Side-chain replacements in a minibinder against a phosphatase-like domain

The surface covered by the binder in this study consisted mostly of loops, with some stretches of helix, and mixed hydrophobic side chains with polar and charged ones. It belonged to the beta-lactamase hydrolase-like protein phosphatase-like domain-containing protein from Alphaproteobacteria.

Target sequence: MFKPNFLTAQFAIGPQIAADDIVRLAEAGFRSVINARPDTEDGEFLRSEEAAGQAAAAGLGYIHAPTENHAIFETDAIDRFERALVELPAPIFAHCKSGTRAAILWALVAVRHQPTEEVIAQLNAAGQELQFLEDELRAERDNATRSPLRLNDEGLLSLGRSPLLIASNLKQH

The binder was a 64-residue miniprotein with three helices.

Starting sequence: QFDFSDSSFRRYVYFFKEFLKRKLEKNSKSEEAEKILEILEKVLKGQDTEEAYEILLRVMDRFI

The predicted pose of the binder on its target:
């Protein structure tokens, strides 16, 4: 049985999806899907072109933001995932093969916009045992000091942030 | 095709090693996973070969 793992109220991760899962995601109230899995990976699974068509038929936004495992820490991969978070309506479901790659990419984007400790707490609360990546997350936070200071409302919600709270606290970014 | 000095790849090797170690602590031993951990340790210590990198690229998808 398919069960999304929520990192925030507006963003969940999970494993590779089948066509039946797309309908279930729409019925569960998701508005969008991010597919982080390259179509070139070995195995039989629903590829992005067909998934996008089925997502559209179910009324879901869909972005293929493929990232190979060895490339998850590349700036381009993180930027691509960030753009998908900003462009798509929440709630968002993101997947790769197992969901772990999607969780890491989300965390790398999230630390650009909120304290590393908060992101680690969100991962821990979701049962994602990724605290050993704290140094990598801090490095991305420090490296991304020139990231845009504001996300649109959808992007903030996907990171579990309130637009009102952010506006009052971030004028110095 | 990989640049052996590529820091992104080496960061991923460290991540993957830590991930597999945790899986082995929680589950039954896997002979394949233990062999992969040996290769990952060598890569991190600079005792890598092009063959080792190609093996890692092929098998990483089975675990993540």
């Amino acid at each position: 049985m398919f069960k999304p793992n929520f990192l925030t109220a507006q963003f969940a991760i999970g494993p590779q999806i089948a066509a039946d899962d797309i309908v279930r995601l729409a019925e569960a109230g998701f508005r969008s899907v991010i597919n982080a899995r390259p179509d070139t990976e070995d195995g039989e699974f629903l590829r992005s072109e067909e998934a996008a068509g089925q997502a559209a038929a179910a009324g879901l936004g869909y972005i293929h933001a493929p990232t190979e495992n060895h490339a998850i820490f590349e700036t381009d991969a993180i930027d691509r995932f960030e753009r998908a978070l900003v462009e798509l309506p929440a709630p968002i479901f993101a997947h790769c093969k197992s969901g772990t790659r999607a969780a890491i990419l989300w965390a790398l984007v999230a630390v650009r916009h909120q304290p590393t400790e908060e992101v680690i707490a969100q991962l821990n609360a979701a049962g994602q045992e990724l605290q050993f990546l704290e140094d990598e997350l801090r490095a991305e936070r420090d490296n991304a000091t020139r990231s845009p200071l504001r996300l649109n409302d959808e992007g903030l919600l996907s990171l579990g942030r309130s637009p009102l709270l952010i506006a009052s606290n971030l004028k110095q970014h | 095709q990989f640049d052996f000095s590529d820091s992104s790849f080496r960061r991923y090797v460290y991540f993957f090693k830590e991930f597999l170690k945790r899986k082995l602590e929680k589950n039954s031993k896997s002979e394949e996973a233990e062999k992969i951990l040996e290769i990952l340790e060598k890569v991190l210590k600079g005792q890598d070969t092009e063959e080792a990198y190609e093996i890692l690229l092929r098998v990483m998808d089975r675990f993540i």

All structures and changes in binding described here were computed by a model that judged predicted interfaces, and none was measured. Each candidate was made from the best design so far, called the reference, and compared with it. The starting design had no reliably predicted position on the target, so no contacts could be assigned to its residues.

The first candidate had leucine in place of Phe2 in the binder's opening loop, and lysine in place of both Ser8 and Arg22 in its first helix. Predicted affinity was lower than for the reference, and the binder's position remained uncertain.

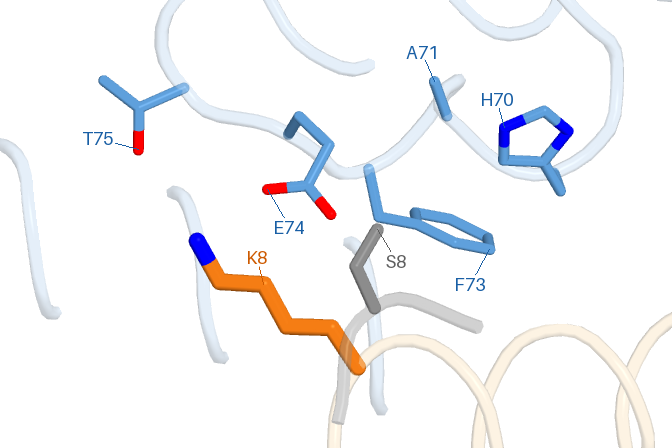
Lysine (orange) in place of binder Ser8 (gray), with target residues including His70, Phe73 and Glu74 in blue. Dashes in these pictures mark polar contacts in a single prediction; only those that persist from model to model count as bonds in the text.

The second candidate put asparagine in place of Glu18 in the first helix and Arg62 in the third, with lysine in place of the terminal Ile64. It underperformed in silico, offering no dependable contacts to explain why.

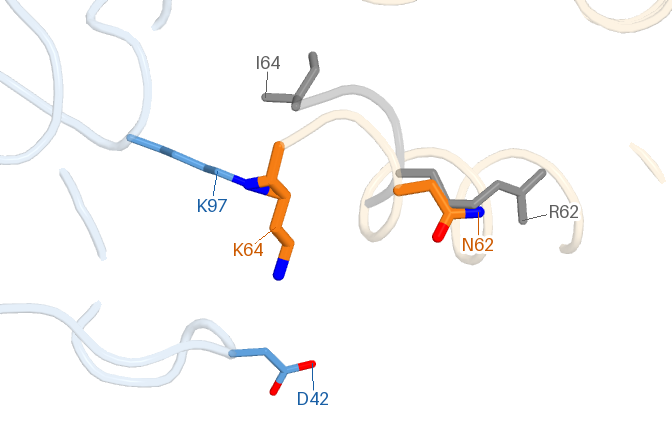
Lysine in place of binder Ile64 and asparagine in place of Arg62, with target Asp42 and Lys97.

Next came leucine in place of Arg11 in the first helix, phenylalanine in place of Leu57 in the third, and valine in place of Ile64. The result was lower predicted affinity. The set removed a charge and added hydrophobic surface without settling the binder on the target.

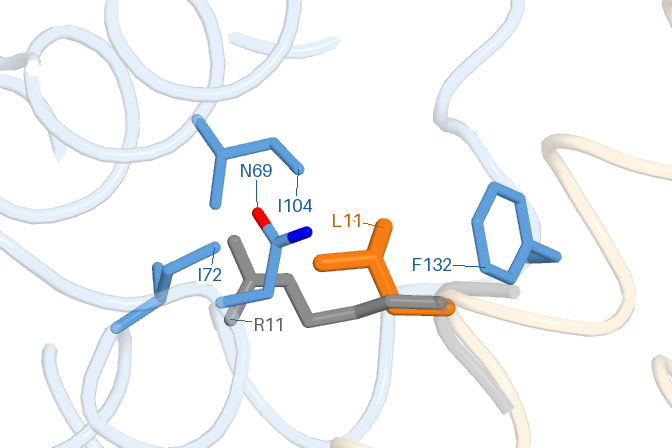
Leucine in place of binder Arg11, with target Asn69, Ile72, Ile104 and Phe132.

The fourth candidate carried asparagine in place of Phe2, valine in place of Arg11 and aspartate in place of Arg22. It underperformed in silico and could not be placed reliably. Valine and aspartate are relatively poor helix formers, so the first helix may have suffered.

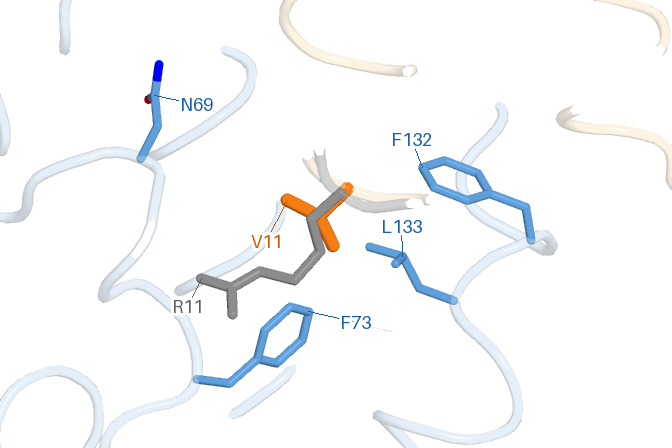
Valine in place of binder Arg11, with target Asn69, Phe73, Phe132 and Leu133.

In the fifth candidate, the opening loop received glutamine in place of Phe2 and phenylalanine in place of Asp6, while the first helix received lysine in place of Arg22. Predicted affinity came out lower, with the binding arrangement still unresolved.

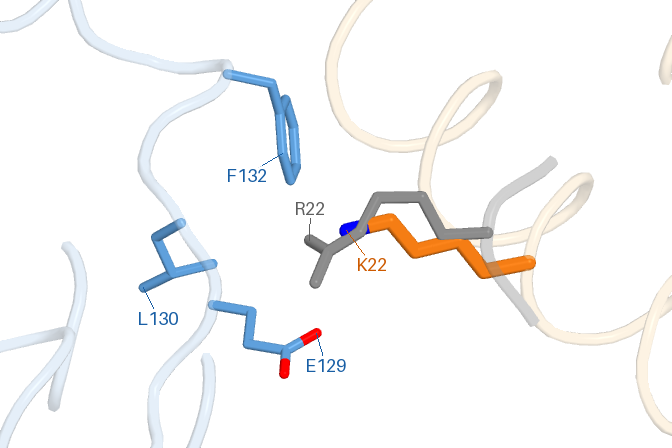
Lysine in place of binder Arg22, with target Glu129, Leu130 and Phe132.

The sixth candidate changed neighbours in the first helix, with leucine in place of Arg11 and methionine in place of Tyr12, and added lysine in place of Arg62. This combination underperformed in silico, and no trustworthy interface emerged.

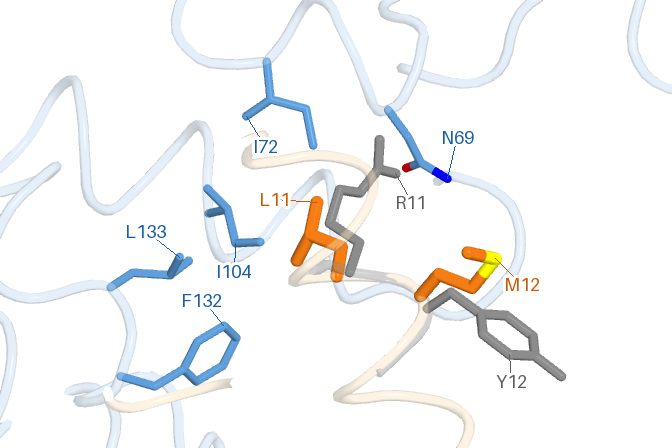
Leucine in place of binder Arg11 and methionine in place of Tyr12, with target Ile72, Ile104 and Phe132.

Valine in place of Phe19 in the first helix, with phenylalanine in place of Asp61 and histidine in place of Arg62 in the third, made up the seventh candidate. Its predicted affinity was lower, for reasons that the uncertain structure could not reveal.

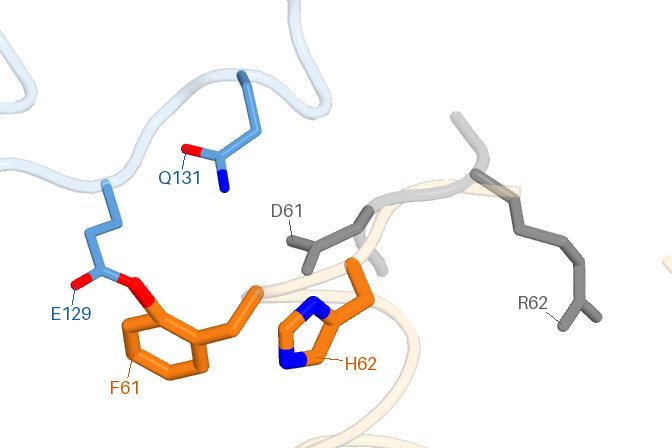
Phenylalanine in place of binder Asp61 and histidine in place of Arg62, with target Glu129 and Gln131.

The eighth candidate had serine in place of Arg22, asparagine in place of Asp61 and valine in place of Ile64, removing two opposite charges and trimming the terminal side chain. It underperformed in silico and found no definite seat on the target.

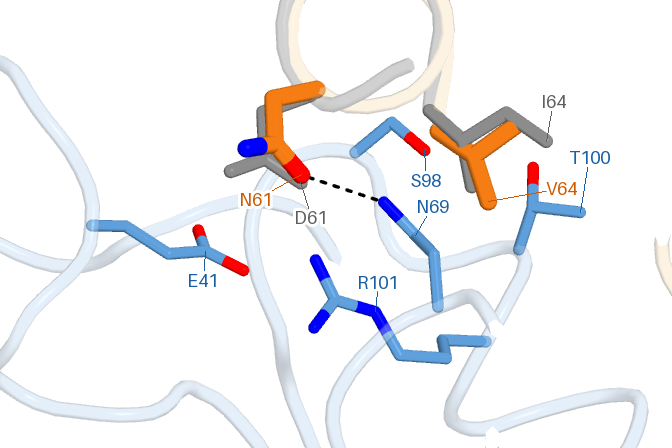
Valine in place of binder Ile64 and asparagine in place of Asp61, with target Glu41, Asn69, Ser98 and Thr100.

In the ninth candidate, isoleucine in place of Phe9 and alanine in place of Arg11 reduced the bulk of the first helix, while glutamine in place of Ile64 made the tail more polar. Predicted affinity was lower, and no contacts could be read with confidence.

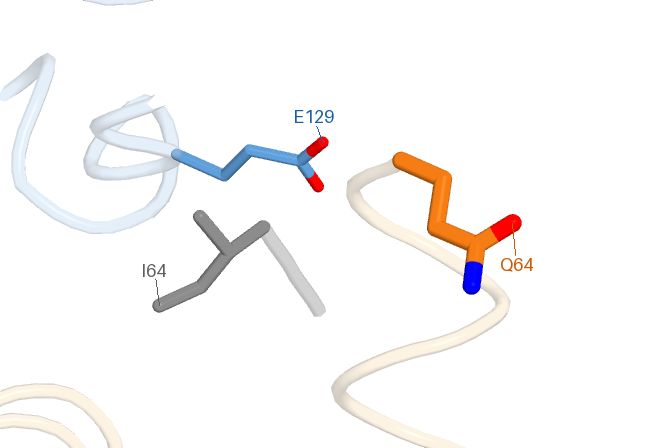
Glutamine in place of binder Ile64, with target Glu129.

The tenth candidate altered only the first helix, with threonine in place of Ser8, asparagine in place of Glu18 and leucine in place of Lys26. It underperformed in silico, its position again in doubt. The starting design remained the reference.

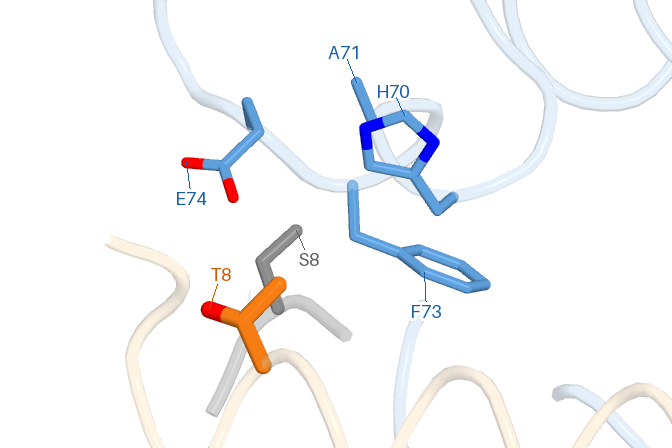
Threonine in place of binder Ser8, with target His70, Ala71, Phe73 and Glu74.

The eleventh candidate had isoleucine in place of Tyr12, aspartate in place of Asn27 in the loop after the first helix, and valine in place of Ile64. Predicted affinity was far higher, and the binder now took a well-defined position. Its Ile12 rested against target His70 and Phe73. Its Val64 lay against target Asn69 and Thr100 and made a backbone hydrogen bond to target Ser98, while Asp27 had no lasting contact.

A compact hydrophobic side chain at position 12 may have fitted the target's rings better than the larger tyrosine. Methionine had not rescued the sixth candidate, so isoleucine's branched shape may have mattered, although the accompanying replacements differed. Val64 had already appeared in two unsuccessful candidates, and no single replacement could be credited. All three were carried forward in the new reference.

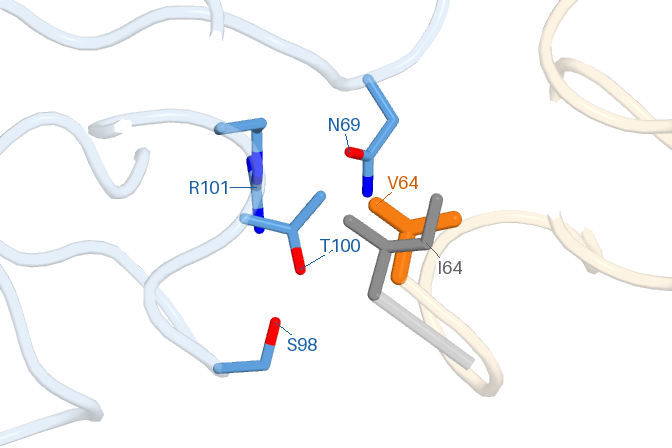
Valine in place of binder Ile64, with target Asn69, Ser98, Thr100 and Arg101.

The twelfth candidate put tyrosine in place of Phe4, lysine in place of Glu18 and threonine in place of Gln47. In the reference, Phe4 in the opening loop touched target His70, Glu18 lay against target Phe132, and the loop residue Gln47 had no regular partner on the target. The candidate underperformed by a wide margin in silico and lost its defined position. Reversing the charge at position 18 or adding a hydroxyl at position 4 could have disturbed the interface.

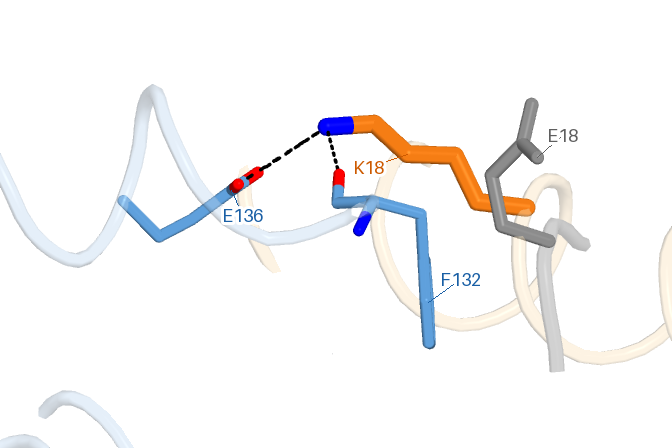
Lysine in place of binder Glu18, with target Phe132 and Glu136.

The thirteenth candidate had proline in place of Glu31 and alanine in place of Glu38 in the second helix, and phenylalanine in place of Tyr53 in the third. None of the old residues consistently touched the target. Predicted affinity was lower. The new residues also stayed out of the interface, so contacts did not explain the loss, though an effect on the binder's own fold was possible.

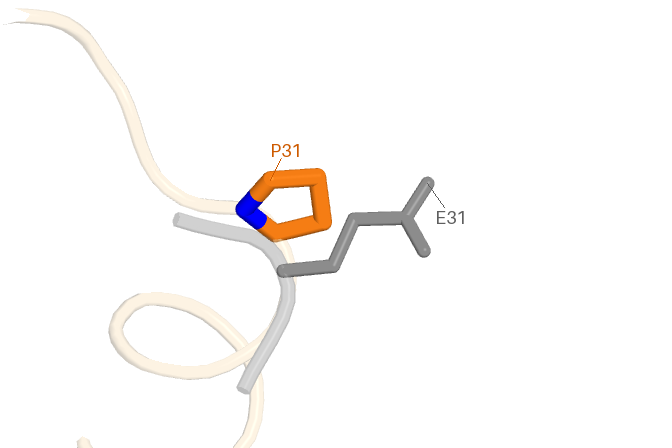
Proline in place of binder Glu31, with no target residue near enough to be drawn.

Glutamate in place of Ser8, phenylalanine in place of Arg11 and threonine in place of Phe19 formed the fourteenth candidate. Ser8 had no stable target contact, but Arg11 lay against target Phe73 and Glu136, forming a salt bridge with the latter, and Phe19 touched target Thr100. Predicted affinity was much lower, and the binder could no longer be placed reliably. Phenylalanine cannot supply the charge that paired with Glu136, which was one likely cause, although the other replacements may have contributed.

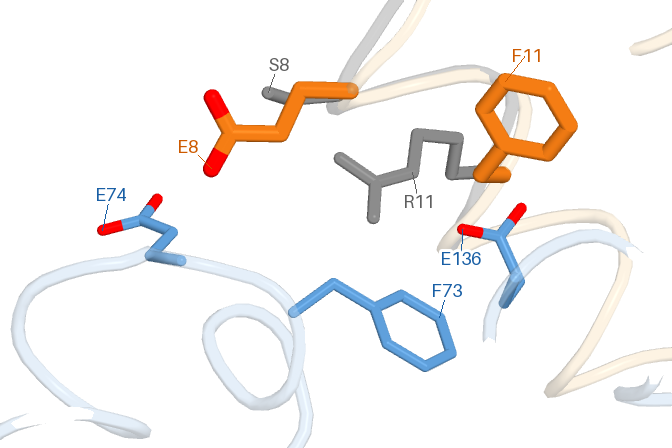
Phenylalanine in place of binder Arg11 and glutamate in place of Ser8, with target Phe73, Glu74 and Glu136.

The fifteenth candidate carried tyrosine in place of Phe2, serine in place of Arg22 and asparagine in place of Asp61. Phe2 had touched target Glu68 and His70, and Arg22 had leaned on target Phe132. Asp61 had made a hydrogen bond to target Asn69 and a backbone hydrogen bond to target Lys97, while pressing against target Glu41, another negative charge.

In silico, this candidate underperformed heavily. Neither Tyr2 nor Ser22 held on to the target, whereas Asn61 kept the hydrogen bonds and no longer touched Glu41. The lost packing probably outweighed any relief of charge repulsion. Serine in particular lacks the reach that lets arginine lie along an aromatic ring.

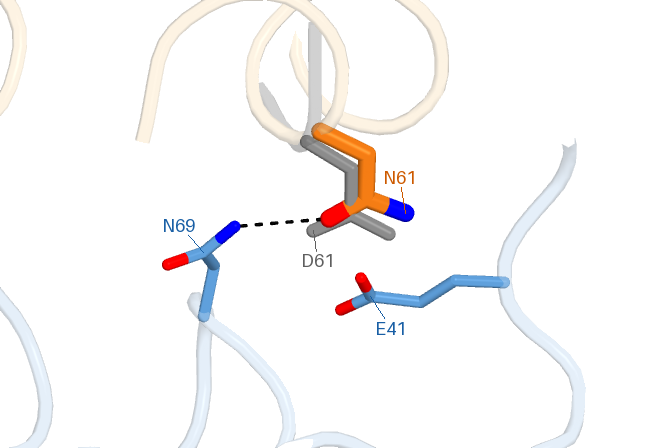
Asparagine in place of binder Asp61, with target Glu41 and Asn69.

The sixteenth candidate had leucine in place of Phe19, alanine in place of Lys26 and arginine in place of Leu57. Phe19 had touched target Thr100, Lys26 had formed a salt bridge with target Glu129, and Leu57 had sat against target His70. Predicted affinity was far lower, and no dependable arrangement survived. Removing the salt bridge and putting a charge into a packing position were both plausible causes.

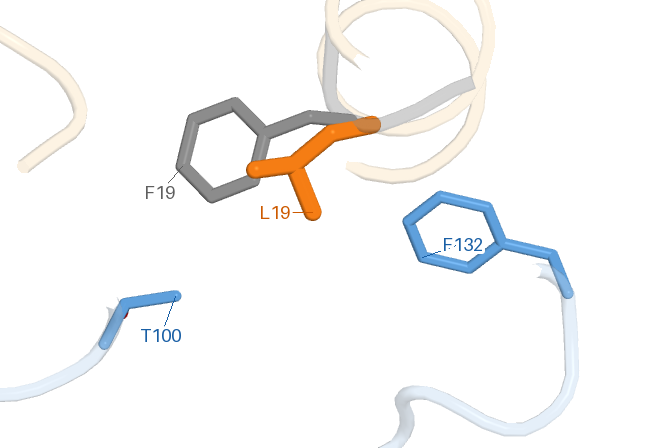
Leucine in place of binder Phe19, with target Thr100 and Phe132.

The seventeenth candidate combined phenylalanine in place of Arg11, serine in place of Arg22 and asparagine in place of Asp61. Between them, the arginines had engaged target Phe73, Glu136 and Phe132, while Asp61 had met target Glu41, Asn69 and Lys97. It underperformed severely in silico, and its position became uncertain. Each arginine replacement had already featured in a large loss, suggesting that these long side chains helped to anchor the first helix.

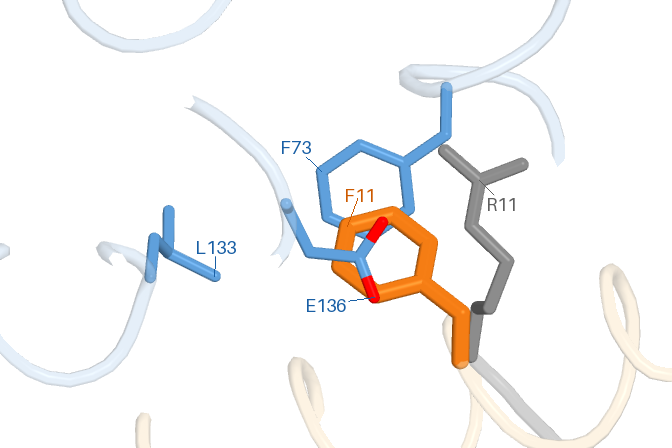
Phenylalanine in place of binder Arg11, with target Phe73, Leu133 and Glu136.

The eighteenth candidate put lysine in place of Phe9 in the first helix, alanine in place of Val43 in the second, and asparagine in place of Asp61. Of the old residues, only Asp61 had persistent target contacts, with Glu41, Asn69 and Lys97. This candidate far outperformed the reference in silico. Asn61 preserved the hydrogen bond to Asn69 and the backbone bond to Lys97 without setting a negative charge beside Glu41. Lys9 and Ala43 did not engage the target. Elsewhere, binder Ile12 gained contact with target Ile72, while binder Phe4 and Phe19 parted from target His70 and Thr100, respectively.

Relief of repulsion was a likely contributor. Asn61 had also appeared in three losing candidates, but always with serine in place of Arg22, which may have masked a benefit. The changes at positions 9 and 43 could also have adjusted how the helices sat. All three replacements passed into the new reference.

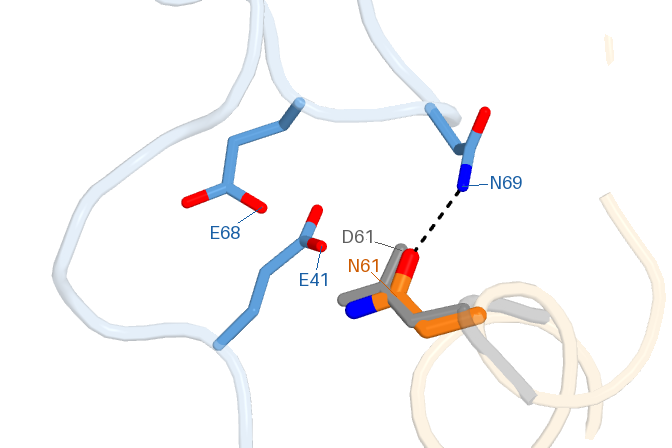
Asparagine in place of binder Asp61, with target Glu41, Glu68 and Asn69.

The nineteenth candidate had alanine in place of Ser7 and lysine in place of Glu18 in the first helix, and methionine in place of Ile36 in the second. Only Glu18 had steadily touched the target, at Phe132. Predicted affinity was much lower, and the defined position disappeared. Lys18 had now accompanied this result in two different combinations, making it the main suspect. It may have crowded positive charge onto a helix face already bearing Arg11 and Arg22.

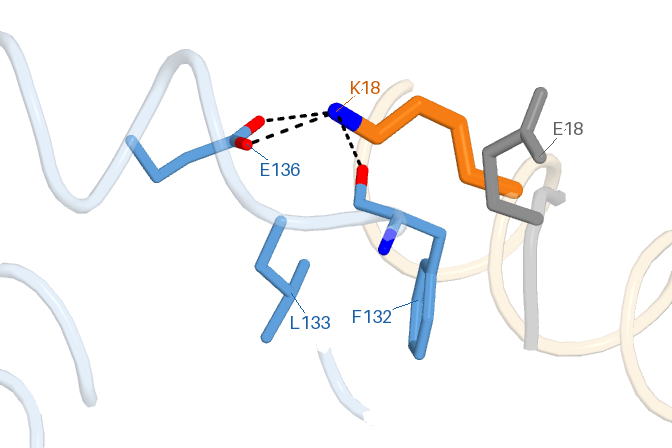
Lysine in place of binder Glu18, with target Phe132, Leu133 and Glu136.

The best design overall was the eighteenth candidate, with a confidently modelled interface and far higher predicted affinity than the start. It retained Ile12, Asp27 and Val64 from the eleventh candidate and added Lys9, Ala43 and Asn61.

Final sequence: QFDFSDSSKRRIVYFFKEFLKRKLEKDSKSEEAEKILEILEKALKGQDTEEAYEILLRVMNRFV

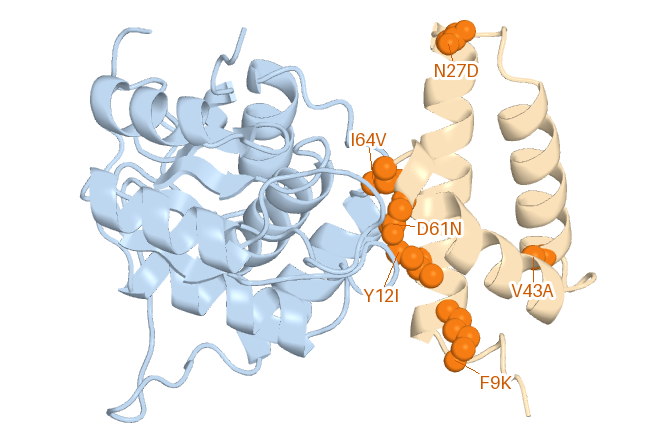
The whole final complex, with the target in pale blue, the binder in pale orange and the side chains that differ from the start as orange spheres.

Against this target, the predictions favored a first helix with a hydrophobic centre flanked by long charged side chains. A branched hydrophobic residue at binder position 12 suited target His70, Ile72 and Phe73. The aromatic Phe15, which was never varied, lay among target Ile72, Phe73, Ile104, Phe132 and Leu133. On either side, binder Arg11 and Lys26 supplied positive charges for target Glu136 and Glu129, while binder Glu18 and Arg22 lay against target Phe132.

On the third helix and tail, the favored design placed hydrophobic Leu57 against target His70, Met60 against target Asn69, and the small Val64 against target Asn69 and Thr100, with a backbone hydrogen bond to Ser98. Position 61 appeared best served by a neutral side chain able to hydrogen-bond to target Asn69 without repelling target Glu41. The predictions argued against lysine at position 18, a short side chain at 22, a positive charge at 57, and loss of the salt bridges from 11 and 26. Because replacements always came in groups, each of these preferences remained an inference.